The target is a putative Se/S carrier protein-like domain-containing protein from Eubacteriales, and the sequence used may be a single domain of it. The site combines a loop with neighbouring strand and helix surfaces and the N-terminal segment. The binder is a nanobody (VHH).

Target sequence: MRPKELRIIVTFETTTAAMAFESEAKKRQIAGRLIPVPREITAGCGLSFSAPIEEKEQIYNLIQQLQYQQVLELII

Starting nanobody: QLQLVESGGGLVQAGGSMRLSCAASRNVADDIVGWHRQAPGKQRELVAKILGDLPIYADSVKGRFTISRDNTKNTVYLQMNSLKVEDTAVYYCAAYDFDENGYYWGQGTQVTVSS

Backbone model:
């Protein structure tokens, strides 16, 4: 289990939106990957994009262009 | 556990050139590897990064700095040309490991540009 750290988390209403977000993030070399939605947000199933907090500015630029549900900062 | 060691920093006159090196303890060809810098009293900022053969640069260094890699030596370079006093900072090598979903950081190397 990796050490917890401050991360930026993007959630999505659909798997399609999550996959599109990860694909575009990779094209832009944004550090991060899809993970199951953290329990701090929901007990349910789903995907979220988790990135080191250093990527915050690039994540905010990306959400201007893609579908997402919410953006959070969490220690996970 | 990935280790990164920077070298090549020092004192240089404005307008001069300097090359930084970052030696990785394993192959990093599939990682995002790059350089960040931190000037006194400022937040650490991205300078340049590379995944595969695709570099990305901060606007402040475009046309002056070039990032490159030699995968046979597990080494990433930052060629810095036309240096300005504003480039003075500690430069950190960083690699993003997709499996760990996290950054590994070097100890930093000081670059000081004198007028």

Every structure and effect described here comes from computational prediction, and none has been measured. Residues are numbered sequentially along each chain, without an antibody numbering scheme.

In the starting model, binder I32 in CDR1 and K49, L51, L54 and I56 in CDR2 gather around the target loop residue Q29. CDR3 covers target A31, G32 and P52 and reaches the arginines R2, R7 and R33, while the target's helical E54 and E55 form an acidic patch. Each variant is made from, and compared with, the baseline, meaning the best design so far.

The variant combining I56V and D99K ranks about level with the baseline. In CDR2, the smaller valine still rests against target Q29. In CDR3, K99 loses the backbone hydrogen bond that D99 makes to target R33 and only grazes that residue. The two replacements are tolerated together, but neither is kept.

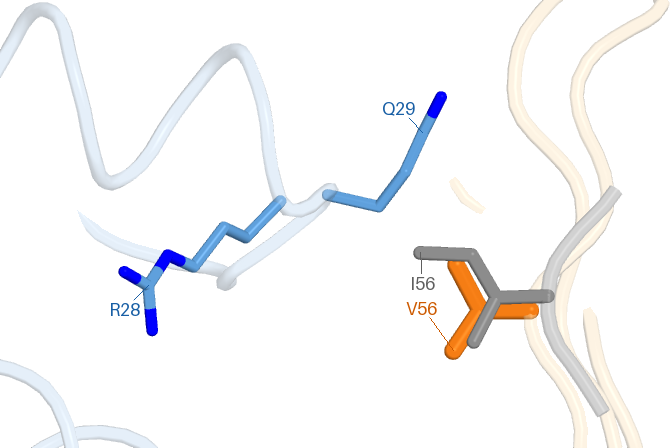
I56V beside target R28 and Q29, with the old side chain in gray, the new one in orange and target residues in blue. Dashes in these pictures mark polar contacts in a single prediction; a bond that most other predictions lack is treated as absent in the text.

L51D together with Y103F ranks worse. Binder L51 lies against target Q29 and hydrogen-bonds to it through its backbone, while Y103 in CDR3 covers target A31 and P52 and hydrogen-bonds to E55. The variant cannot be placed reliably on the target. Phenylalanine lacks the hydroxyl for the E55 bond and aspartate puts a charge in place of a nonpolar contact, so either could be responsible.

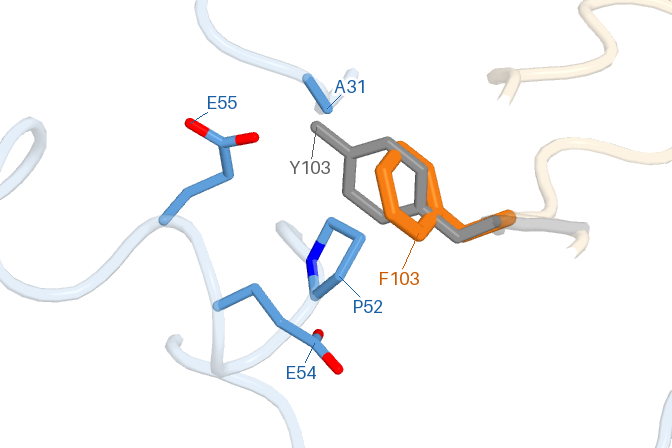
Y103F superimposed on the baseline pose, with target A31, P52, E54 and E55.

I32V, in CDR1, comes out behind in the prediction. The isoleucine sits against target Q29, and with valine the binding arrangement becomes uncertain. The side chains differ by only one carbon, which suggests that the extra reach of isoleucine helps it meet the target loop.

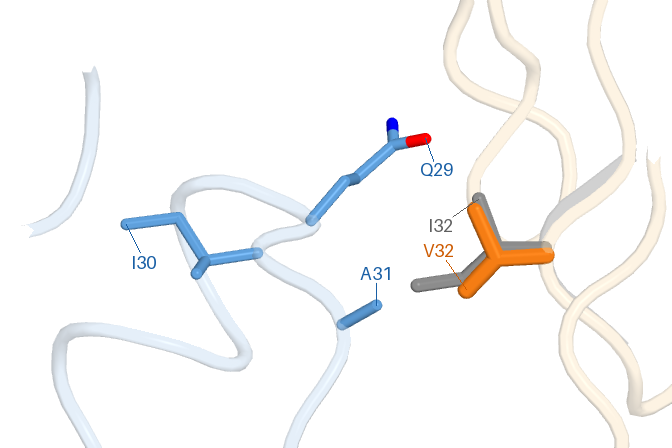
I32V overlaid on the baseline pose, near target Q29, I30 and A31.

Pairing K49T with N101E is expected to hurt. Binder K49 contacts target Q29, hydrogen-bonds to its backbone and forms a salt bridge with E55. N101, in CDR3, hydrogen-bonds to target R7 and the S50 backbone and leans on R33. The variant has no dependable pose, and because both polar networks are altered at once, the loss cannot be assigned to one replacement.

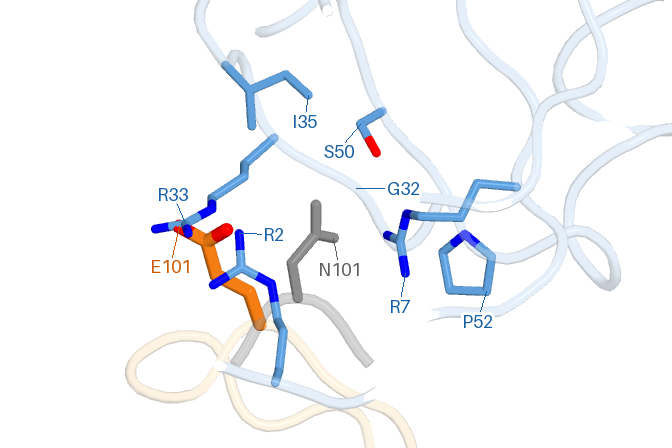
N101E mapped onto the baseline pose, among target R2, R7, G32, R33, I35, S50 and P52.

G102Y outperforms the baseline in silico. This CDR3 glycine only skims target E5 and P52, whereas tyrosine lies against R2 and E5, and the neighbouring binder N101 gains a contact with target G32. A large side chain probably fills space beside the target's N-terminal segment that glycine leaves empty. G102Y is carried forward.

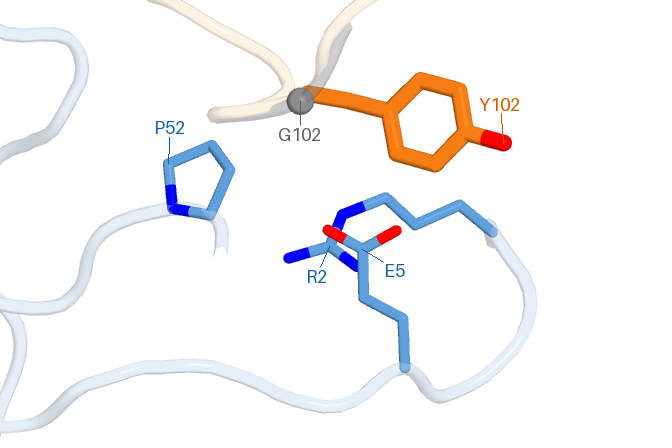
G102Y with target R2, E5 and P52.

N101R ranks far worse. The asparagine fits against target G32 and R33 while hydrogen-bonding to R7 and the backbone of S50, and no reliable placement emerges with arginine. A long cationic side chain is likely a poor match, in both size and charge, for a position flanked by target R7 and R33.

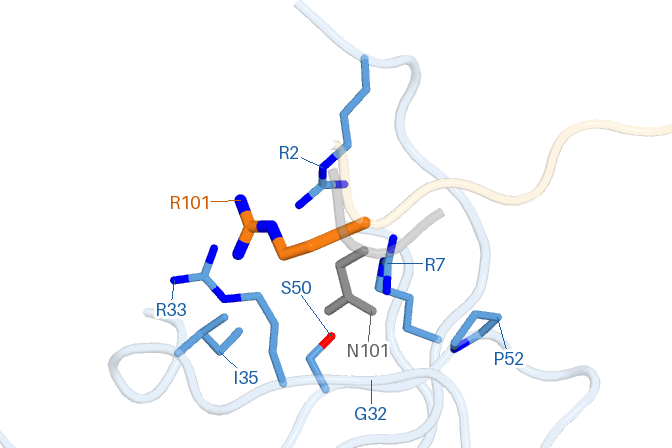
N101R amid target R2, R7, G32, R33, I35, S50 and P52.

With I56L, the ranking is essentially unchanged. Leucine gives up the isoleucine's contact with target Q29 and only brushes R28 and Q58. Elsewhere, binder I32 gains a contact with target A31, and K49 recovers the salt bridge to target E55, which the current baseline model lacks. These shifts may offset one another, and I56 stays.

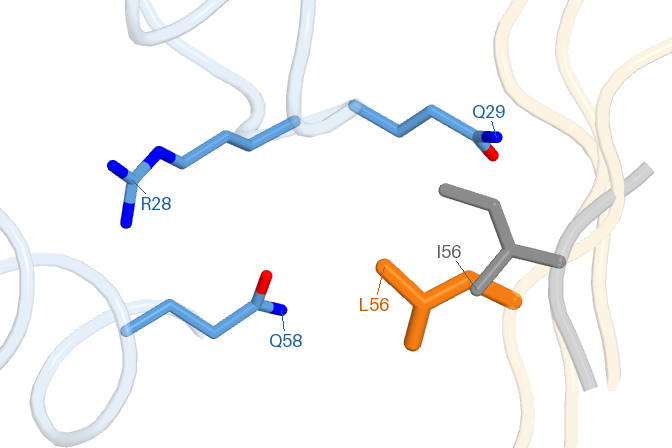
I56L near target R28, Q29 and Q58.

K49N comes out far behind in the prediction. In the baseline, this CDR2 lysine runs along target Q29 and hydrogen-bonds to its backbone, while the asparagine variant has no well-defined position on the target. Asparagine can donate hydrogen bonds, but it may be too short to reach the loop, and it offers no charge to nearby target E55.

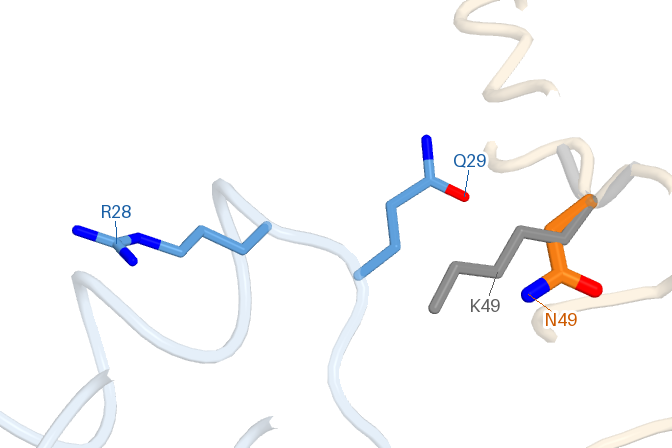
K49N superimposed on the baseline pose, with target R28 and Q29.

Y96V, in CDR3, underperforms by a wide margin in silico. The tyrosine spreads over target A31, G32 and P52 and hydrogen-bonds to the G32 backbone. Valine offers neither a broad ring nor a hydroxyl, and on this baseline the complex is not modelled with confidence, so its contacts cannot be read.

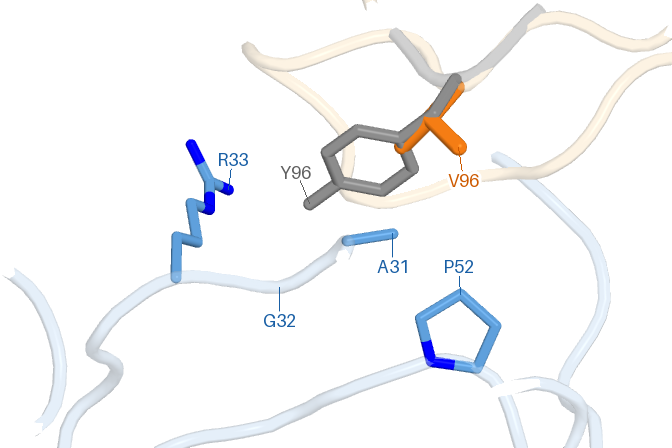
Y96V overlaid on the baseline pose, with target A31, G32, R33 and P52.

K49Q is expected to hurt substantially. The lysine's contact with target Q29 and its bond to that residue's backbone give way to an uncertain pose. Glutamine is longer than asparagine yet also falls far behind, which suggests that the position needs the positive charge of lysine, its full length, or both.

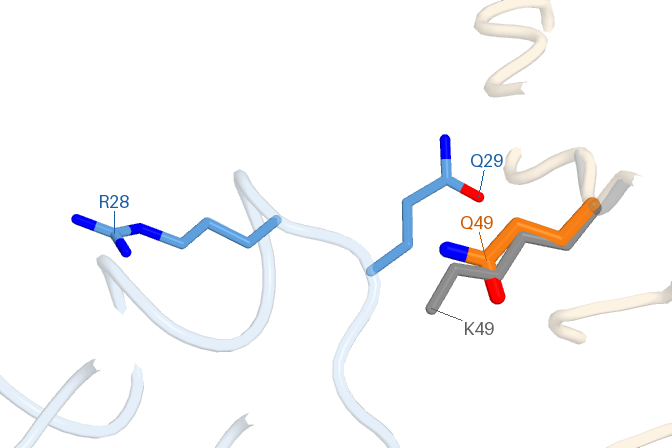
K49Q mapped onto the baseline pose, beside target R28 and Q29.

L54D, in CDR2, ranks better. Leucine and aspartate make the same backbone hydrogen bond to target Q29, so the contacts do not explain the gain. One possibility is that a carboxylate suits the surroundings of target K27 and R28 better than a hydrophobic group does. The baseline now carries L54D and G102Y.

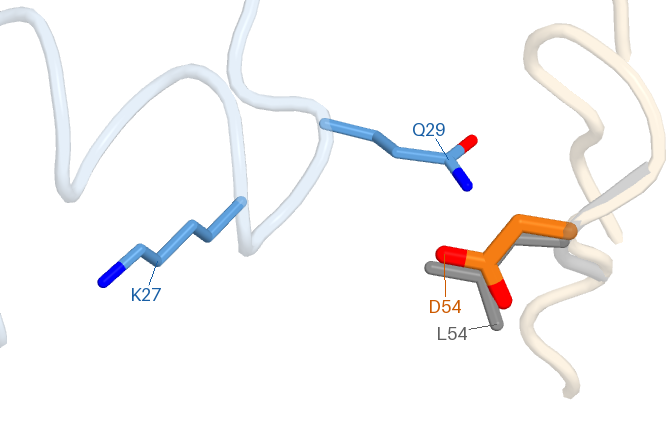
L54D with target K27 and Q29.

The combination of L51G and Y102R comes out ahead in the prediction. G51 keeps the backbone hydrogen bond to target Q29 but sheds the leucine's contacts with K26 and Q29, and R102 stays against target R2 while losing the tyrosine's contact with E5. The wider interface also shifts: binder I32 reaches target A31, K49 forms a salt bridge with target E55, and the F98 backbone bonds to target R33. Binder K49 and I56 no longer lie against target Q29 and R28, respectively. Glycine may let CDR2 settle differently, although neither replacement can be credited alone. Both join L54D in the baseline.

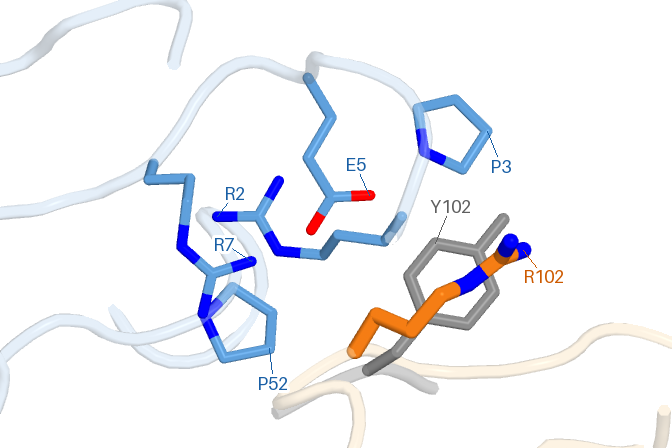
Y102R alongside target R2, P3, E5, R7 and P52.

D53G with R102Q underperforms in silico. Binder position 53, in CDR2, is only marginally in contact with target Q29 before and after. Glutamine at 102 trades the arginine's close contact with target R2 for glancing ones with R2, E5, R7 and P52, while binder K49 returns to lie against target Q29. The looser fit at 102 may matter, but so may the lost charge or added flexibility at 53.

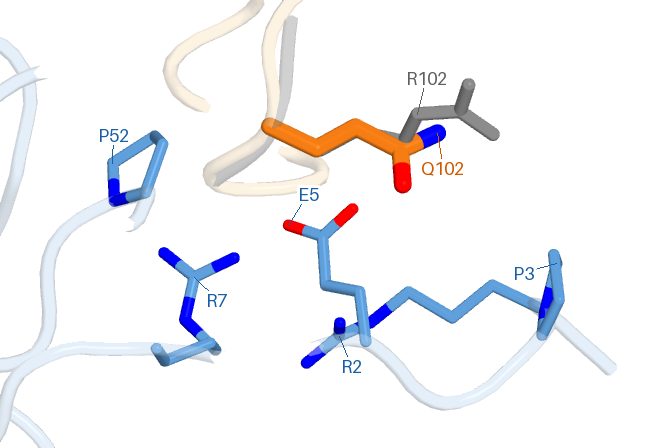
R102Q near target R2, P3, E5, R7 and P52.

A variant carrying N101Y and R102F ranks far worse. In the baseline, N101 hydrogen-bonds to target R7 and S50 and R102 rests on target R2, but with two aromatic residues there the binder has no trustworthy placement. Tyrosine is plausibly too bulky for the asparagine's niche, though this pair does not separate the two effects.

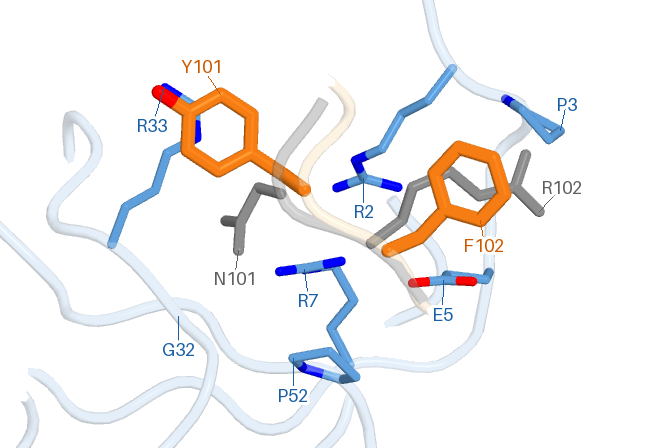
N101Y and R102F with target R2, P3, E5, R7, G32, R33 and P52.

On its own, R102F ranks worse. Phenylalanine contacts both target R2 and E5, whereas arginine lies only against R2, so broader contact does not ensure a better rank. Arginine may suit this charged surface better, perhaps through longer-range attraction to target E5. The drop is smaller than for the preceding pair, implying that N101Y adds a penalty there.

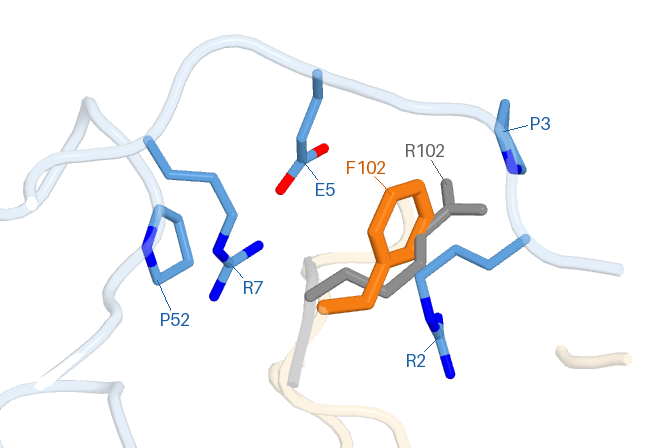
R102F beside target R2, P3, E5, R7 and P52.

Y96M falls far behind in the prediction. Methionine retains the contact with target A31 but loses those with G32 and P52, along with the hydrogen bond to the G32 backbone. Binder R102 also shifts, meeting target E5 and bonding to the P3 backbone while bringing its charge close to that of R2. Reduced coverage of the loop and this repulsion may both contribute.

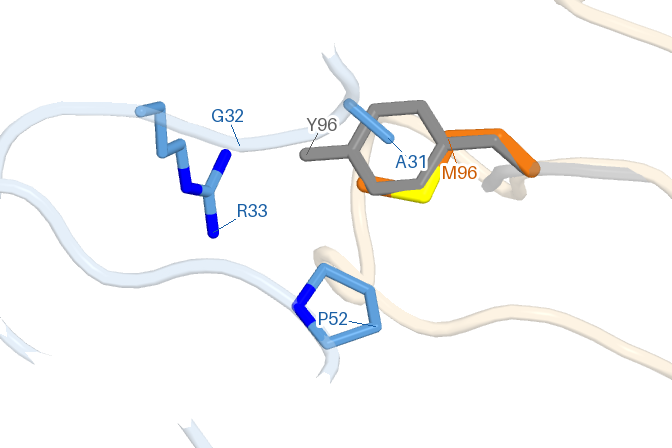
Y96M with target A31, G32, R33 and P52.

Together, G52T and R102K are expected to hurt. In CDR2, T52 turns a faint contact with target Q29 into a backbone hydrogen bond, and binder D53 now also touches Q29 and bonds to it through its backbone. K102 keeps the positive charge but loses the close contact with target R2, merely grazing R2, E5 and P52. Charge alone may be insufficient at 102, although a cost from replacing the flexible G52 cannot be excluded.

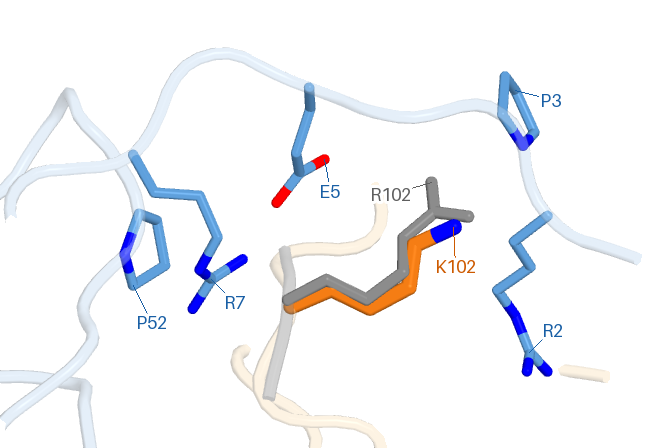
R102K among target R2, P3, E5, R7 and P52.

Y96F combined with N101D underperforms the baseline in silico. F96 still covers target A31, G32 and P52 but cannot hydrogen-bond to the G32 backbone. D101 forms salt bridges with target R2, R7 and R33 and backbone hydrogen bonds to R2 and R7, yet loses the bond to the S50 backbone. Binder F98 stops leaning on target R33, and K49 gains contact with target Q29. The new charge pairs apparently do not repay the lost bonds to the target backbone, though the share of each replacement is unknown.

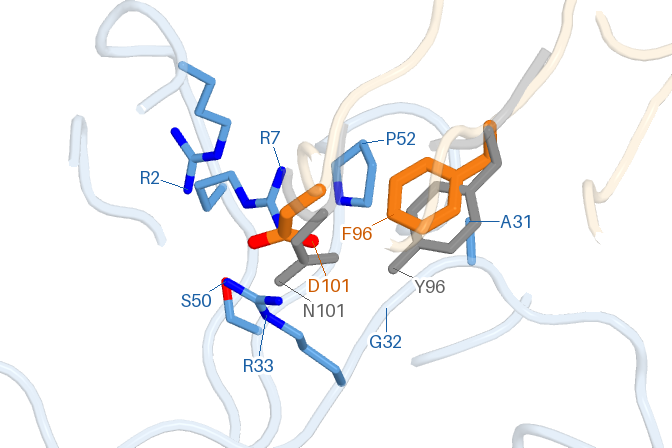
N101D and Y96F with target R2, R7, A31, G32, R33, S50 and P52.

Y96V, made on the present baseline, ranks about the same. Valine keeps only the contact with target A31. Binder N101 gains contact with target G32 but loses its bond to S50, while F98 and Y103 lose contacts with target R33 and A31, respectively. Binder K49 settles against target Q29, and R102 nears the like charge of target R2. These contacts do not explain why valine is tolerated here when it ranks far worse on an earlier baseline, as methionine does on this one. Y96 is retained.

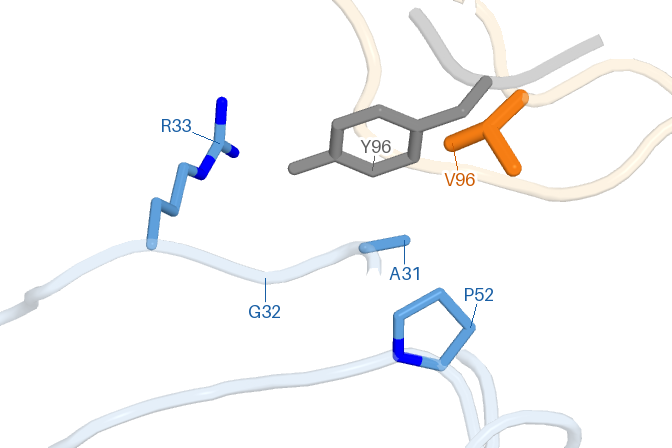
Y96V near target A31, G32, R33 and P52.

The best design overall is the variant that introduces L51G and Y102R, and it differs from the start by L51G, L54D and G102R. It ranks far better than the starting nanobody, and its interface is predicted with moderate confidence.

Final nanobody: QLQLVESGGGLVQAGGSMRLSCAASRNVADDIVGWHRQAPGKQRELVAKIGGDDPIYADSVKGRFTISRDNTKNTVYLQMNSLKVEDTAVYYCAAYDFDENRYYWGQGTQVTVSS

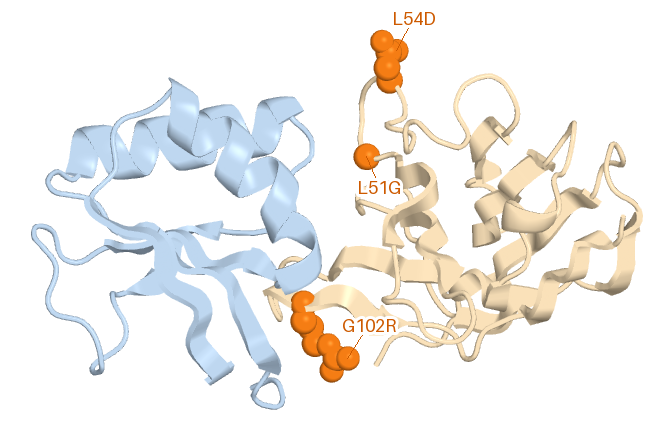
The whole final complex, with the target in pale blue, the binder in pale orange and side chains that differ from the start as orange spheres.

The predictions favor a binder that holds the target loop from Q29 to G32 between its CDRs and hydrogen-bonds to the exposed target backbone. On the Q29 side, they prefer isoleucine to valine at binder position 32 and a long, cationic lysine at 49, which in the final model bonds to the target Q29 backbone, E55 and Q58. Binder positions 51 and 54 bond through their main chains and need no large hydrophobic group: aspartate is favored at 54, and glycine at 51 is supported in combination with R102. Position 56 tolerates the similar aliphatic residues tried. Framework H36, R44 and W105 meet target E54, but no variant tests them.

In CDR3, the predictions favor a compact, neutral asparagine at 101, bonded to target R7 and S50, and a large side chain at 102 against target R2, where tyrosine outranks glycine and arginine outranks phenylalanine. Binder Y96 and Y103 cover target A31 and P52 while supplying hydrogen bonds, although the need for Y96 depends on the surrounding sequence and Y103 is changed only as part of a pair. The replacements to avoid are neutral residues at 49, arginine or tyrosine at 101 and methionine at 96. Acidic residues at 101, and glutamine or lysine at 102, appear only in paired variants that rank worse, so matching or preserving a charge is not by itself enough to expect a gain.